Scientist: The target is L-asparaginase/Glu-tRNA(Gln) amidotransferase subunit D from Campylobacterales, possibly a single domain: MKILFINTGGTFNKIYNKINGKLVVPKSDEVLKKVLNSTGGNFESEIVGTIYKDSLEMTEEDREKIFDILLDTDTKNVVIIHGTDTIKETAEYLSDKIFGKRIVLVGAMKPILFDSIDGSLNLGVALGFLQSEPFDGIYISMSGLVSPFNKIEKDRKAGIFKSI

The starting design is a 75-residue minibinder: SLFDEFMKELGESVEEAKSMSADDVKKFEKKLQRKLHDKGKGKISSAERKQVSQSTYLQFEPVLRRAEAREAAAQ

Predicted starting complex, target first:
């Protein structure tokens, strides 16, 4: 099984910037690579990094970059690393335009470098889900759930994703 | 159908693709999907664009499968 990883940024990727005292999204895929190293190369993977923003900062032009990557690839199984605040907006944007693929959007509530459990669990659930050969569609993997993008949402009071 | 009107405006046909290689079918469909996305088709609503995009995928999927089967048999 081949999986394309589109790394767009979000909390999953964040690092601490000592100069300004803030968490920032680096222009780097190294955090994702570290998590994927634990799979030991049991599947073929390709990483394409783009955008490198918090999801609240993403524009329609940024989402078009994701569309272009998806249209150009022959790979059917795709994971998109994405910030949680507008993860559904990106899924909705793609749902009108991309067909014949299995796309799982994955984020984290905590940076991997601070808490490797949260985001790594979400990614692991996505990988296992794709190995089950699900129907073509767009899914979100967060908080121990993997679900069609329109049947899950962020509960901002609880700080987790829940079924709807 | 909206798909037929889209293809007619472009001067393209699904029939032409039936003799293409698998790679050329993929490139042809990608070209059509990009043209649809670039909003070059006048009065198309969001719902109509989605319908035409989905129809394009569904029309070319069996053409691609047949091209792949021909090439596998020739190997």
């Amino acid at each position: 099984m081949k999986i394309l990883f589109i790394n767009t940024g979000g909390t999953f990727n964040k690092i601490y910037n000592k100069i300004n005292g803030k968490l920032v999204v680096p222009k780097s895929d190294e955090v994702l690579k570290k998590v994927l190293n634990s799979t030991g190369g049991n599947f073929e993977s390709e990483i394409v990094g783009t955008i490198y923003k918090d999801s609240l900062e993403m524009t329609e032009e940024d989402r078009e970059k994701i569309f272009d990557i998806l249209l150009d690839t022959d790979t059917k199984n795709v994971v998109i690393i994405h910030g949680t605040d507008t993860i559904k907006e990106t899924a909705e944007y793609l749902s009108d335009k991309i067909f014949g693929k299995r796309i799982v959007l994955v984020g984290a509530m905590k940076p991997i470098l601070f808490d490797s459990i949260d985001g790594s669990l979400n990614l692991g659930v996505a990988l296992g889900f794709l190995q089950s050969e699900p129907f073509d569609g767009i899914y979100i993997s967060m908080s121990g759930l993997v679900s069609p993008f329109n049947k899950i949402e962020k509960d901002r009071k609880a700080g987790i994703f829940k079924s709807i | 159908s909206l798909f037929d009107e889209f293809m007619k405006e472009l001067g393209e046909s699904v029939e032409e693709a039936k003799s293409m290689s698998a790679d050329d079918v993929k490139k042809f469909e990608k070209k059509l999907q990009r043209k649809l996305h670039d909003k070059g088709k006048g009065k198309i609503s969001s719902a109509e664009r989605k319908q035409v995009s989905q129809s394009t995928y569904l029309q070319f999927e069996p053409v691609l499968r047949r091209a792949e089967a021909r090439e596998a048999a020739a190997q």

How does it sit?

Colleague: All structures and binding effects here are computed, not measured. On binder helix 2, Lys26, Lys30 and Arg34 face the target's acidic Asp68, Asp72 and Asp74, Gln33 rests on Leu71, and His37 hydrogen-bonds to Glu64. Helix 3 lies along a target loop containing Asp96, Phe99 and Gly100.

Scientist: The first trial swaps binder lysine 50 to arginine. The lysine forms a salt bridge with target Asp96.

Colleague: Predicted binding is improved, making this the current lead. Arg50 lies against Asp96 and Phe99 and hydrogen-bonds to the target's Ser95 backbone. Its longer reach may outweigh the loss of that bridge and of Lys26's bridge to Asp74.

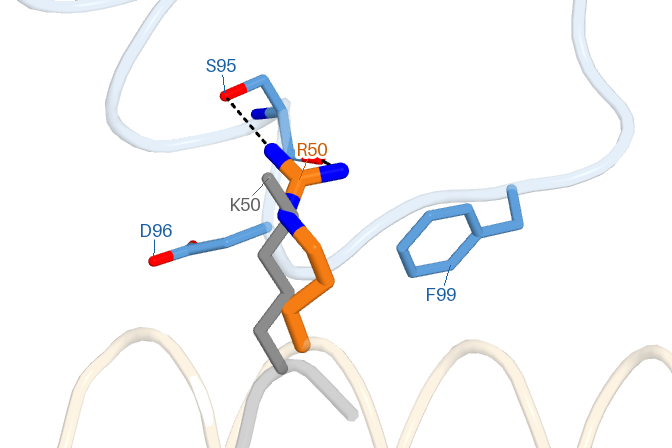
Lysine 50 to arginine near target Ser95, Asp96 and Phe99, with the old side chain gray, the new orange and target residues blue. Throughout, dashed lines are the polar contacts of just the one model drawn; a bond that most other predictions lack is treated as absent in the text.

Scientist: What about tyrosine 57 to glutamine? The ring covers target Phe99 and Gly100.

Colleague: It underperforms badly in silico, with no reliable placement on the target. A flexible amide probably cannot replace a flat ring there.

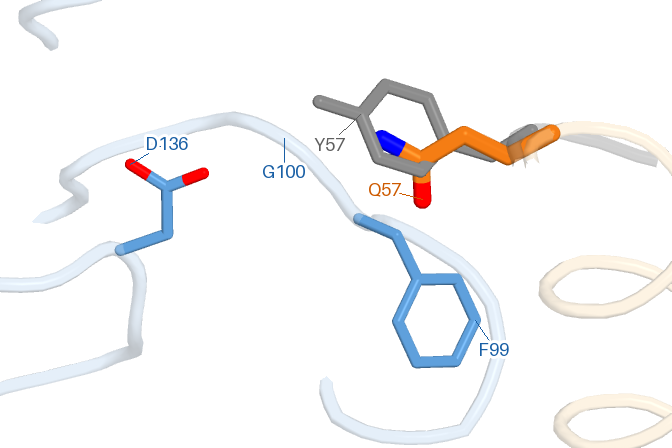
Tyrosine 57 to glutamine, laid onto the earlier pose, near target Phe99, Gly100 and Asp136.

Scientist: And arginine 34 to valine? The arginine pairs with target Asp68 and Asp72 and touches Leu71.

Colleague: Predicted binding is greatly reduced, and the pose becomes uncertain. Valine likely lacks both the charge and the reach for those aspartates.

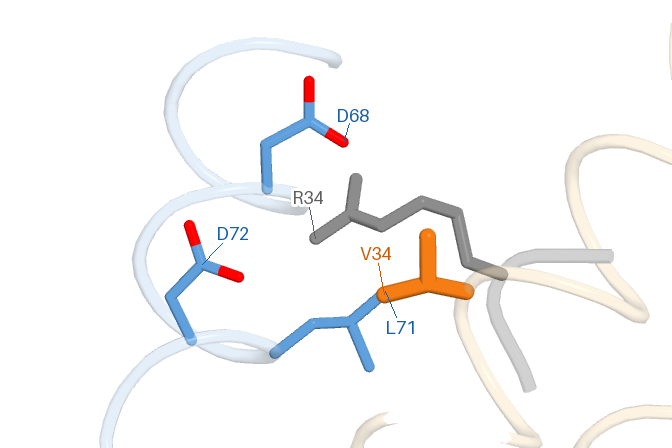
Arginine 34 to valine near target Asp68, Leu71 and Asp72.

Scientist: Next come glutamine 33 to leucine and serine 53 to asparagine. The glutamine touches target Leu71, the serine Lys97 and Phe99.

Colleague: The pair outperforms in silico and is carried forward. Leu33 gives Leu71 a hydrophobic partner, while Asn53 keeps the serine's contacts and hydrogen-bonds to the Asp96 backbone. Binder Ser46 also bonds to Asp96, though Arg50 releases Ser95. Either swap could be responsible.

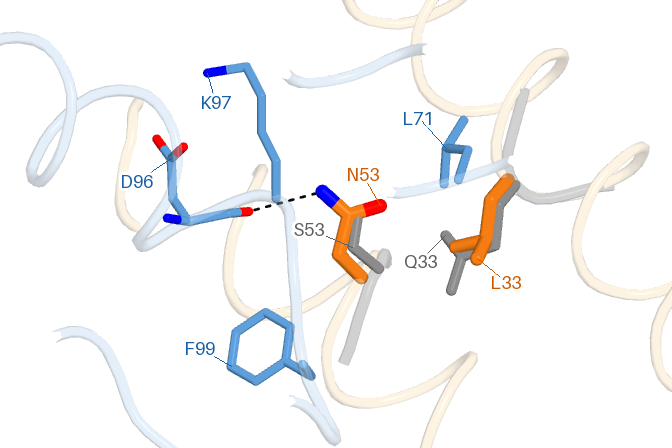
Glutamine 33 to leucine and serine 53 to asparagine near target Leu71, Asp96, Lys97 and Phe99.

Scientist: Take arginine 34 to isoleucine, arginine 49 to lysine and tyrosine 57 to histidine. The old residues meet target Asp68 and Leu71, Asp96 and Lys97, and Phe99 and Gly100, respectively.

Colleague: Predicted binding falls sharply, without a dependable pose. Losing Arg34's salt bridge is a plausible cause, but the other swaps may contribute.

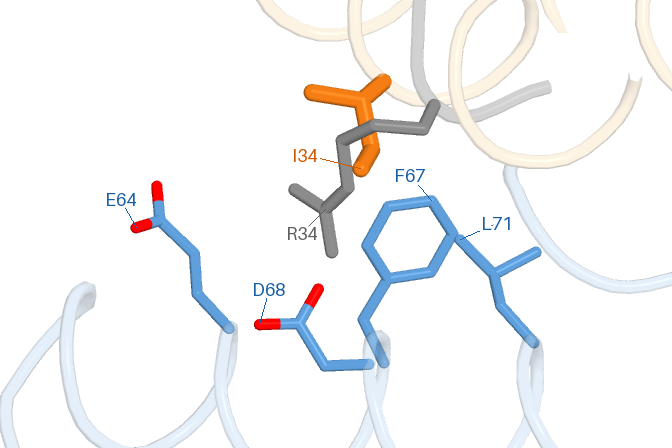
Arginine 34 to isoleucine near target Glu64, Phe67, Asp68 and Leu71.

Scientist: How about histidine 37 to asparagine, serine 46 to isoleucine and arginine 50 to lysine? His37 hydrogen-bonds to target Glu64, Ser46 to Asp96, and Arg50 lies against Asp96 and Phe99.

Colleague: Together they are predicted to diminish binding greatly, and no convincing complex emerges. Isoleucine cannot make the serine's hydrogen bond, and asparagine lacks the ring that touched target Phe67 and Lys97, so several losses may add up.

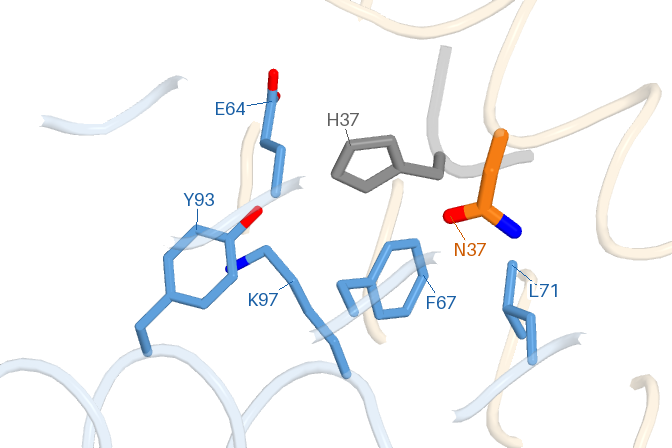
Histidine 37 to asparagine near target Glu64, Phe67, Leu71, Tyr93 and Lys97.

Scientist: Now lysine 41 to asparagine, glutamine 54 to asparagine and tyrosine 57 to glutamate. Lys41, in a binder loop, pairs with target Glu64; the others touch Phe99.

Colleague: This underperforms heavily in silico, leaving the placement unresolved. Removing a positive charge and covering Phe99 less could both matter.

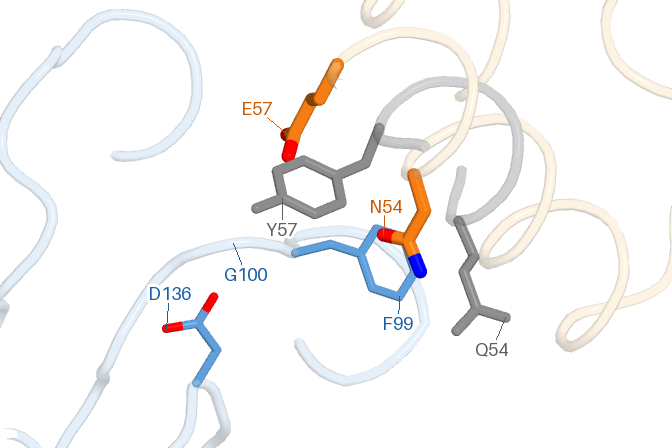
Tyrosine 57 to glutamate and glutamine 54 to asparagine near target Phe99, Gly100 and Asp136.

Scientist: What does tyrosine 57 to histidine do alone, at target Phe99 and Gly100?

Colleague: Predicted binding is much reduced. His57 still touches Phe99 but leaves Gly100, suggesting that the smaller ring covers too little in this setting.

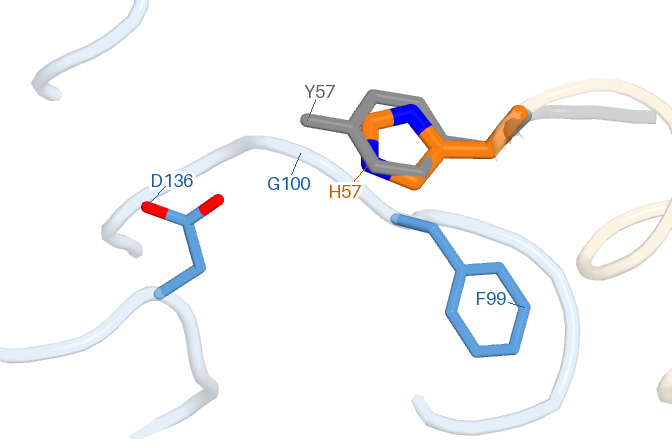
Tyrosine 57 to histidine near target Phe99, Gly100 and Asp136.

Scientist: And glutamate 48 to glutamine, on helix 3, with no lasting target contact?

Colleague: That is predicted to diminish binding. The glutamine makes none either, so contacts don't explain it.

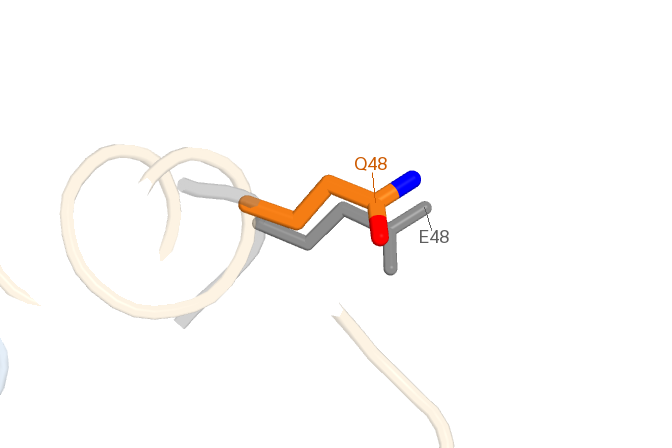
Glutamate 48 to glutamine, with no target residue close enough to draw.

Scientist: Consider arginine 50 to methionine, against target Asp96 and Phe99.

Colleague: It underperforms in silico. Methionine touches the same residues, which suggests that positive charge near Asp96 counts alongside packing.

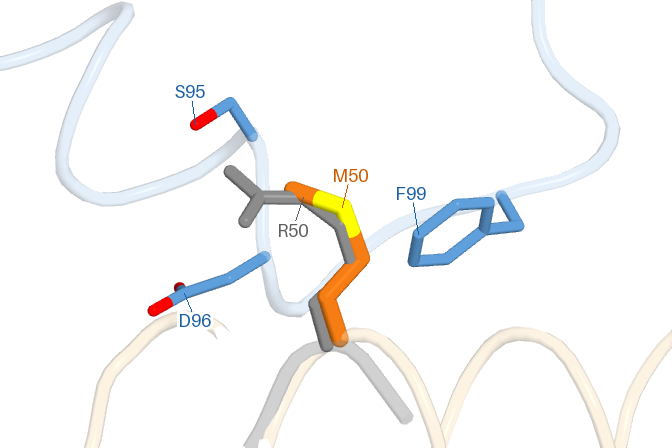
Arginine 50 to methionine near target Ser95, Asp96 and Phe99.

Scientist: What about arginine 34 to tyrosine with arginine 50 to proline? Arg34 meets target Asp68 and Leu71, Arg50 Asp96 and Phe99.

Colleague: Predicted binding drops steeply, with no trustworthy pose. Both swaps remove positive charge beside aspartates, and proline may also disrupt helix 3.

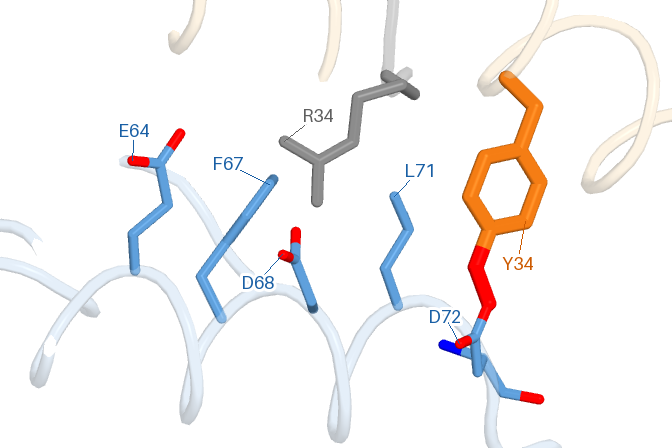
Arginine 34 to tyrosine near target Glu64, Phe67, Asp68, Leu71 and Asp72.

Scientist: Then lysine 26 to tyrosine? The lysine now only grazes target Asp74.

Colleague: Predicted binding is far lower, and the binder finds no settled position. So faint a contact hardly explains that, though charge may act at a distance.

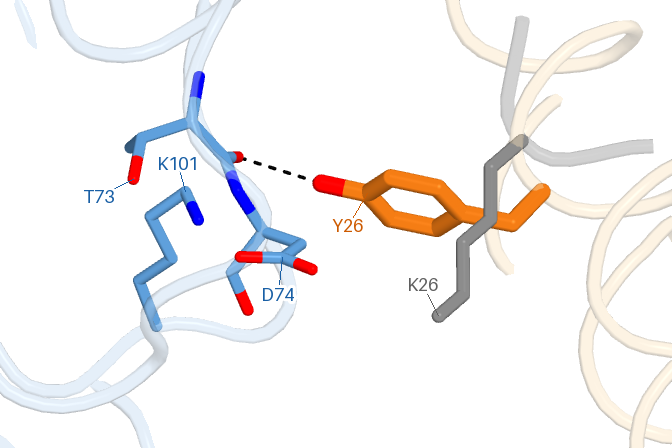
Lysine 26 to tyrosine near target Thr73, Asp74 and Lys101.

Scientist: Next are glutamine 54 to lysine, tyrosine 57 to histidine and arginine 66 to lysine. Gln54 touches target Phe99, Tyr57 Phe99 and Gly100, and Arg66 nothing consistently.

Colleague: The combination is predicted to boost binding and becomes the current lead. Lys54 rests on Phe99, Lys66 stays clear, and binder Arg49 gains a salt bridge to Asp96. His57 reaches both Phe99 and Gly100 this time. Since histidine alone fared poorly, one or both lysines apparently change its setting or compensate for it.

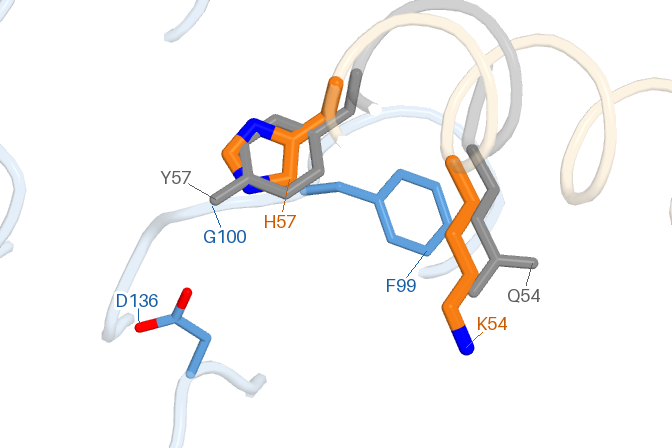
Tyrosine 57 to histidine and glutamine 54 to lysine near target Phe99, Gly100 and Asp136.

Scientist: How about leucine 33 to lysine and lysine 41 to methionine? Leu33 sits on target Leu71, and Lys41 pairs with Glu64.

Colleague: Predicted binding is greatly reduced. Lys33 still touches Leu71, but Met41 loses Glu64, and the Arg34–Asp72 and Arg49–Asp96 bridges disappear. Each swap plausibly mismatches its partner, with charge beside a hydrophobic residue and none beside an acid.

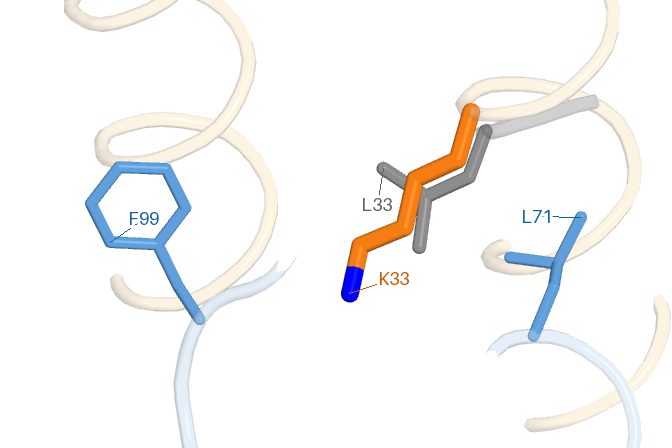
Leucine 33 to lysine near target Leu71 and Phe99.

Scientist: And phenylalanine 6 to leucine, on helix 1, off the interface?

Colleague: It underperforms markedly in silico. Leu6 stays off the target, yet binder His37 loses its hydrogen bond to Glu64. Perhaps the smaller side chain alters how the binder's helices pack.

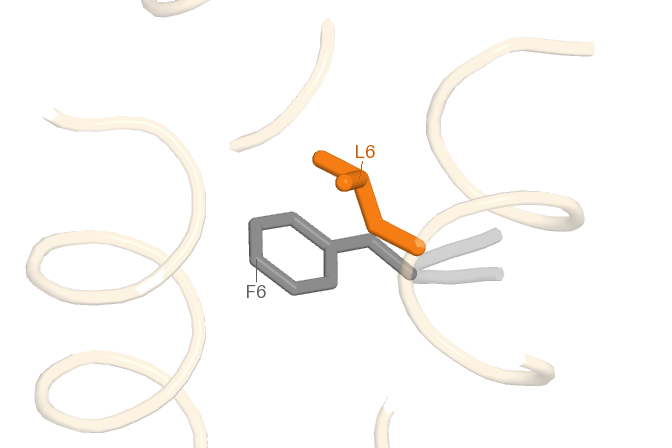
Phenylalanine 6 to leucine, with no target residue close enough to draw.

Scientist: Take glutamine 51 to valine with valine 52 to leucine. Neither has a stable target contact.

Colleague: Predicted binding is reduced. Both remain clear of the target, and although binder Lys26 and His37 gain packing against Asp74 and Glu64, contacts don't account for the decline.

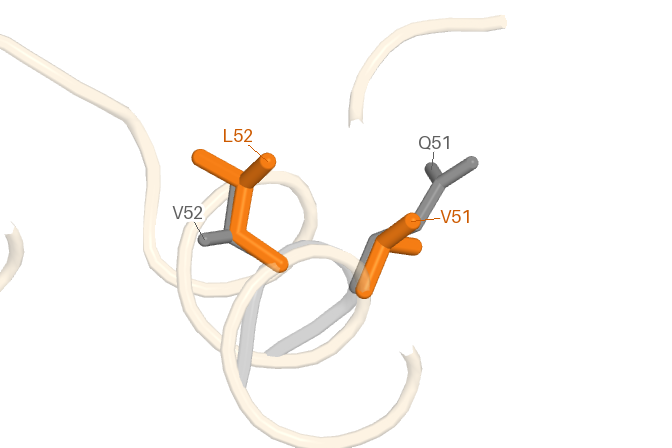
Glutamine 51 to valine and valine 52 to leucine, with no target residue close enough to draw.

Scientist: What of lysine 31 to arginine, on helix 2, also without a regular target partner?

Colleague: That is predicted to diminish binding substantially. Arg31 gains no partner, while binder Ser46 and Arg49 lose their hydrogen bond and salt bridge to Asp96. Why the effect travels so far is unclear.

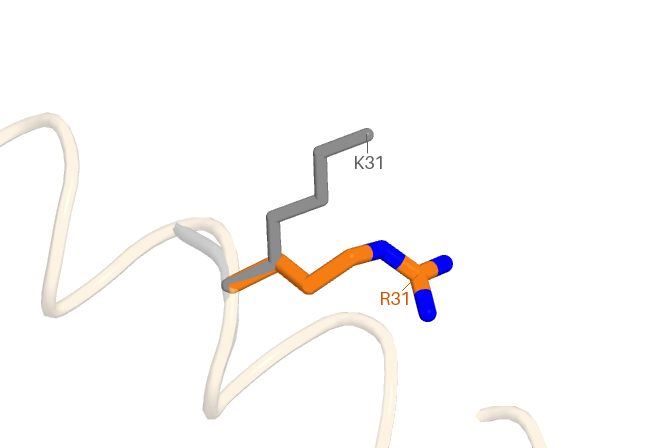
Lysine 31 to arginine, with no target residue close enough to draw.

Scientist: Suppose lysines 26, 30 and 54 each go to arginine. Lys26 brushes target Asp74, Lys30 pairs with it and hydrogen-bonds to the Asp72 backbone, and Lys54 touches Phe99.

Colleague: The set underperforms strongly in silico. Arg26 and Arg54 keep similar contacts. Arg30 retains the salt bridge and spreads over Asp72 to Asp74 but loses the backbone bond, and binder His37 lets go of Glu64 and Lys97. The extra bulk may shift helix 2.

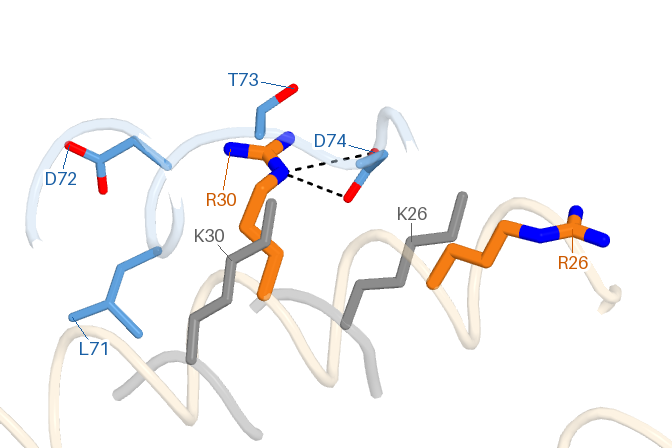
Lysine 30 to arginine and lysine 26 to arginine near target Leu71, Asp72, Thr73 and Asp74.

Scientist: And glutamate 16 to alanine, lysine 31 to arginine and leucine 58 to glutamate? None holds a target contact.

Colleague: Predicted binding is far weaker, and the new residues make no lasting contacts either. Arg31 was unfavorable alone and could suffice to explain it.

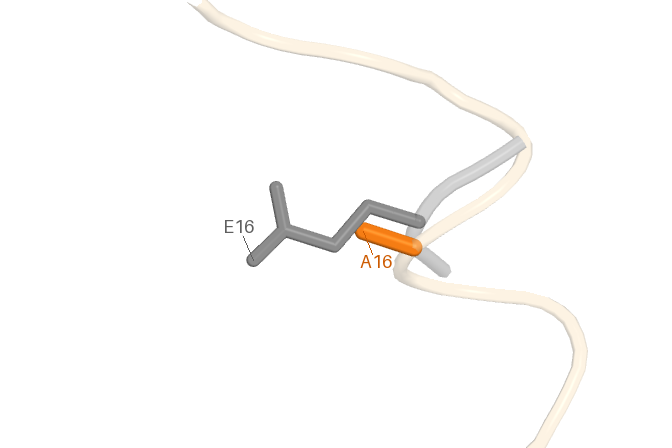
Glutamate 16 to alanine, with no target residue close enough to draw.

Scientist: Which design comes out best?

Colleague: The current lead, carrying Leu33, Arg50, Asn53, Lys54, His57 and Lys66. It far outperforms the start in silico, with a confidently modelled interface: SLFDEFMKELGESVEEAKSMSADDVKKFEKKLLRKLHDKGKGKISSAERRQVNKSTHLQFEPVLRKAEAREAAAQ

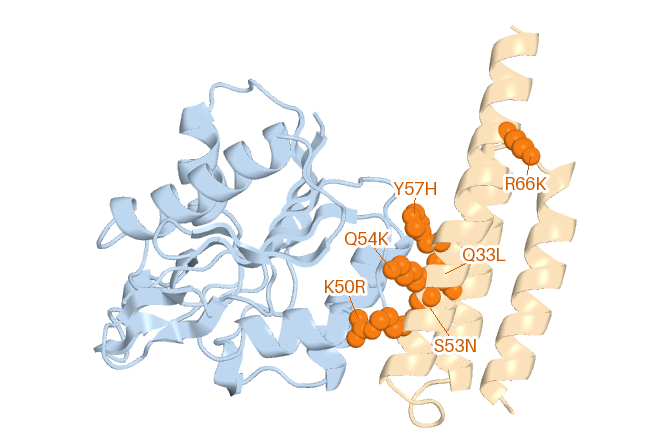
The whole final complex, with the target pale blue, the binder pale orange and side chains that differ from the start as orange spheres.

Scientist: So what does this target want from a binder?

Colleague: The predictions favor positive charge along its acidic stretch: binder Lys30 at Asp74, Arg34 at Asp68 and Asp72, and Lys41 at Glu64, which His37 also hydrogen-bonds. Hydrophobic Leu33 suits Leu71, though it was never introduced alone. Around target Asp96, they favor Arg49 and Arg50, with hydrogen bonds from Ser46 and Asn53. Phe99 and Gly100 appear to want a ring at binder position 57, either tyrosine or, alongside Lys54 and Lys66, histidine.

The predictions argue against removing charge at binder positions 34 or 50, placing tyrosine at 26, and treating lysine and arginine as interchangeable. They also favor keeping Phe6, Lys31 and Glu48, even though these make no lasting contact with the target.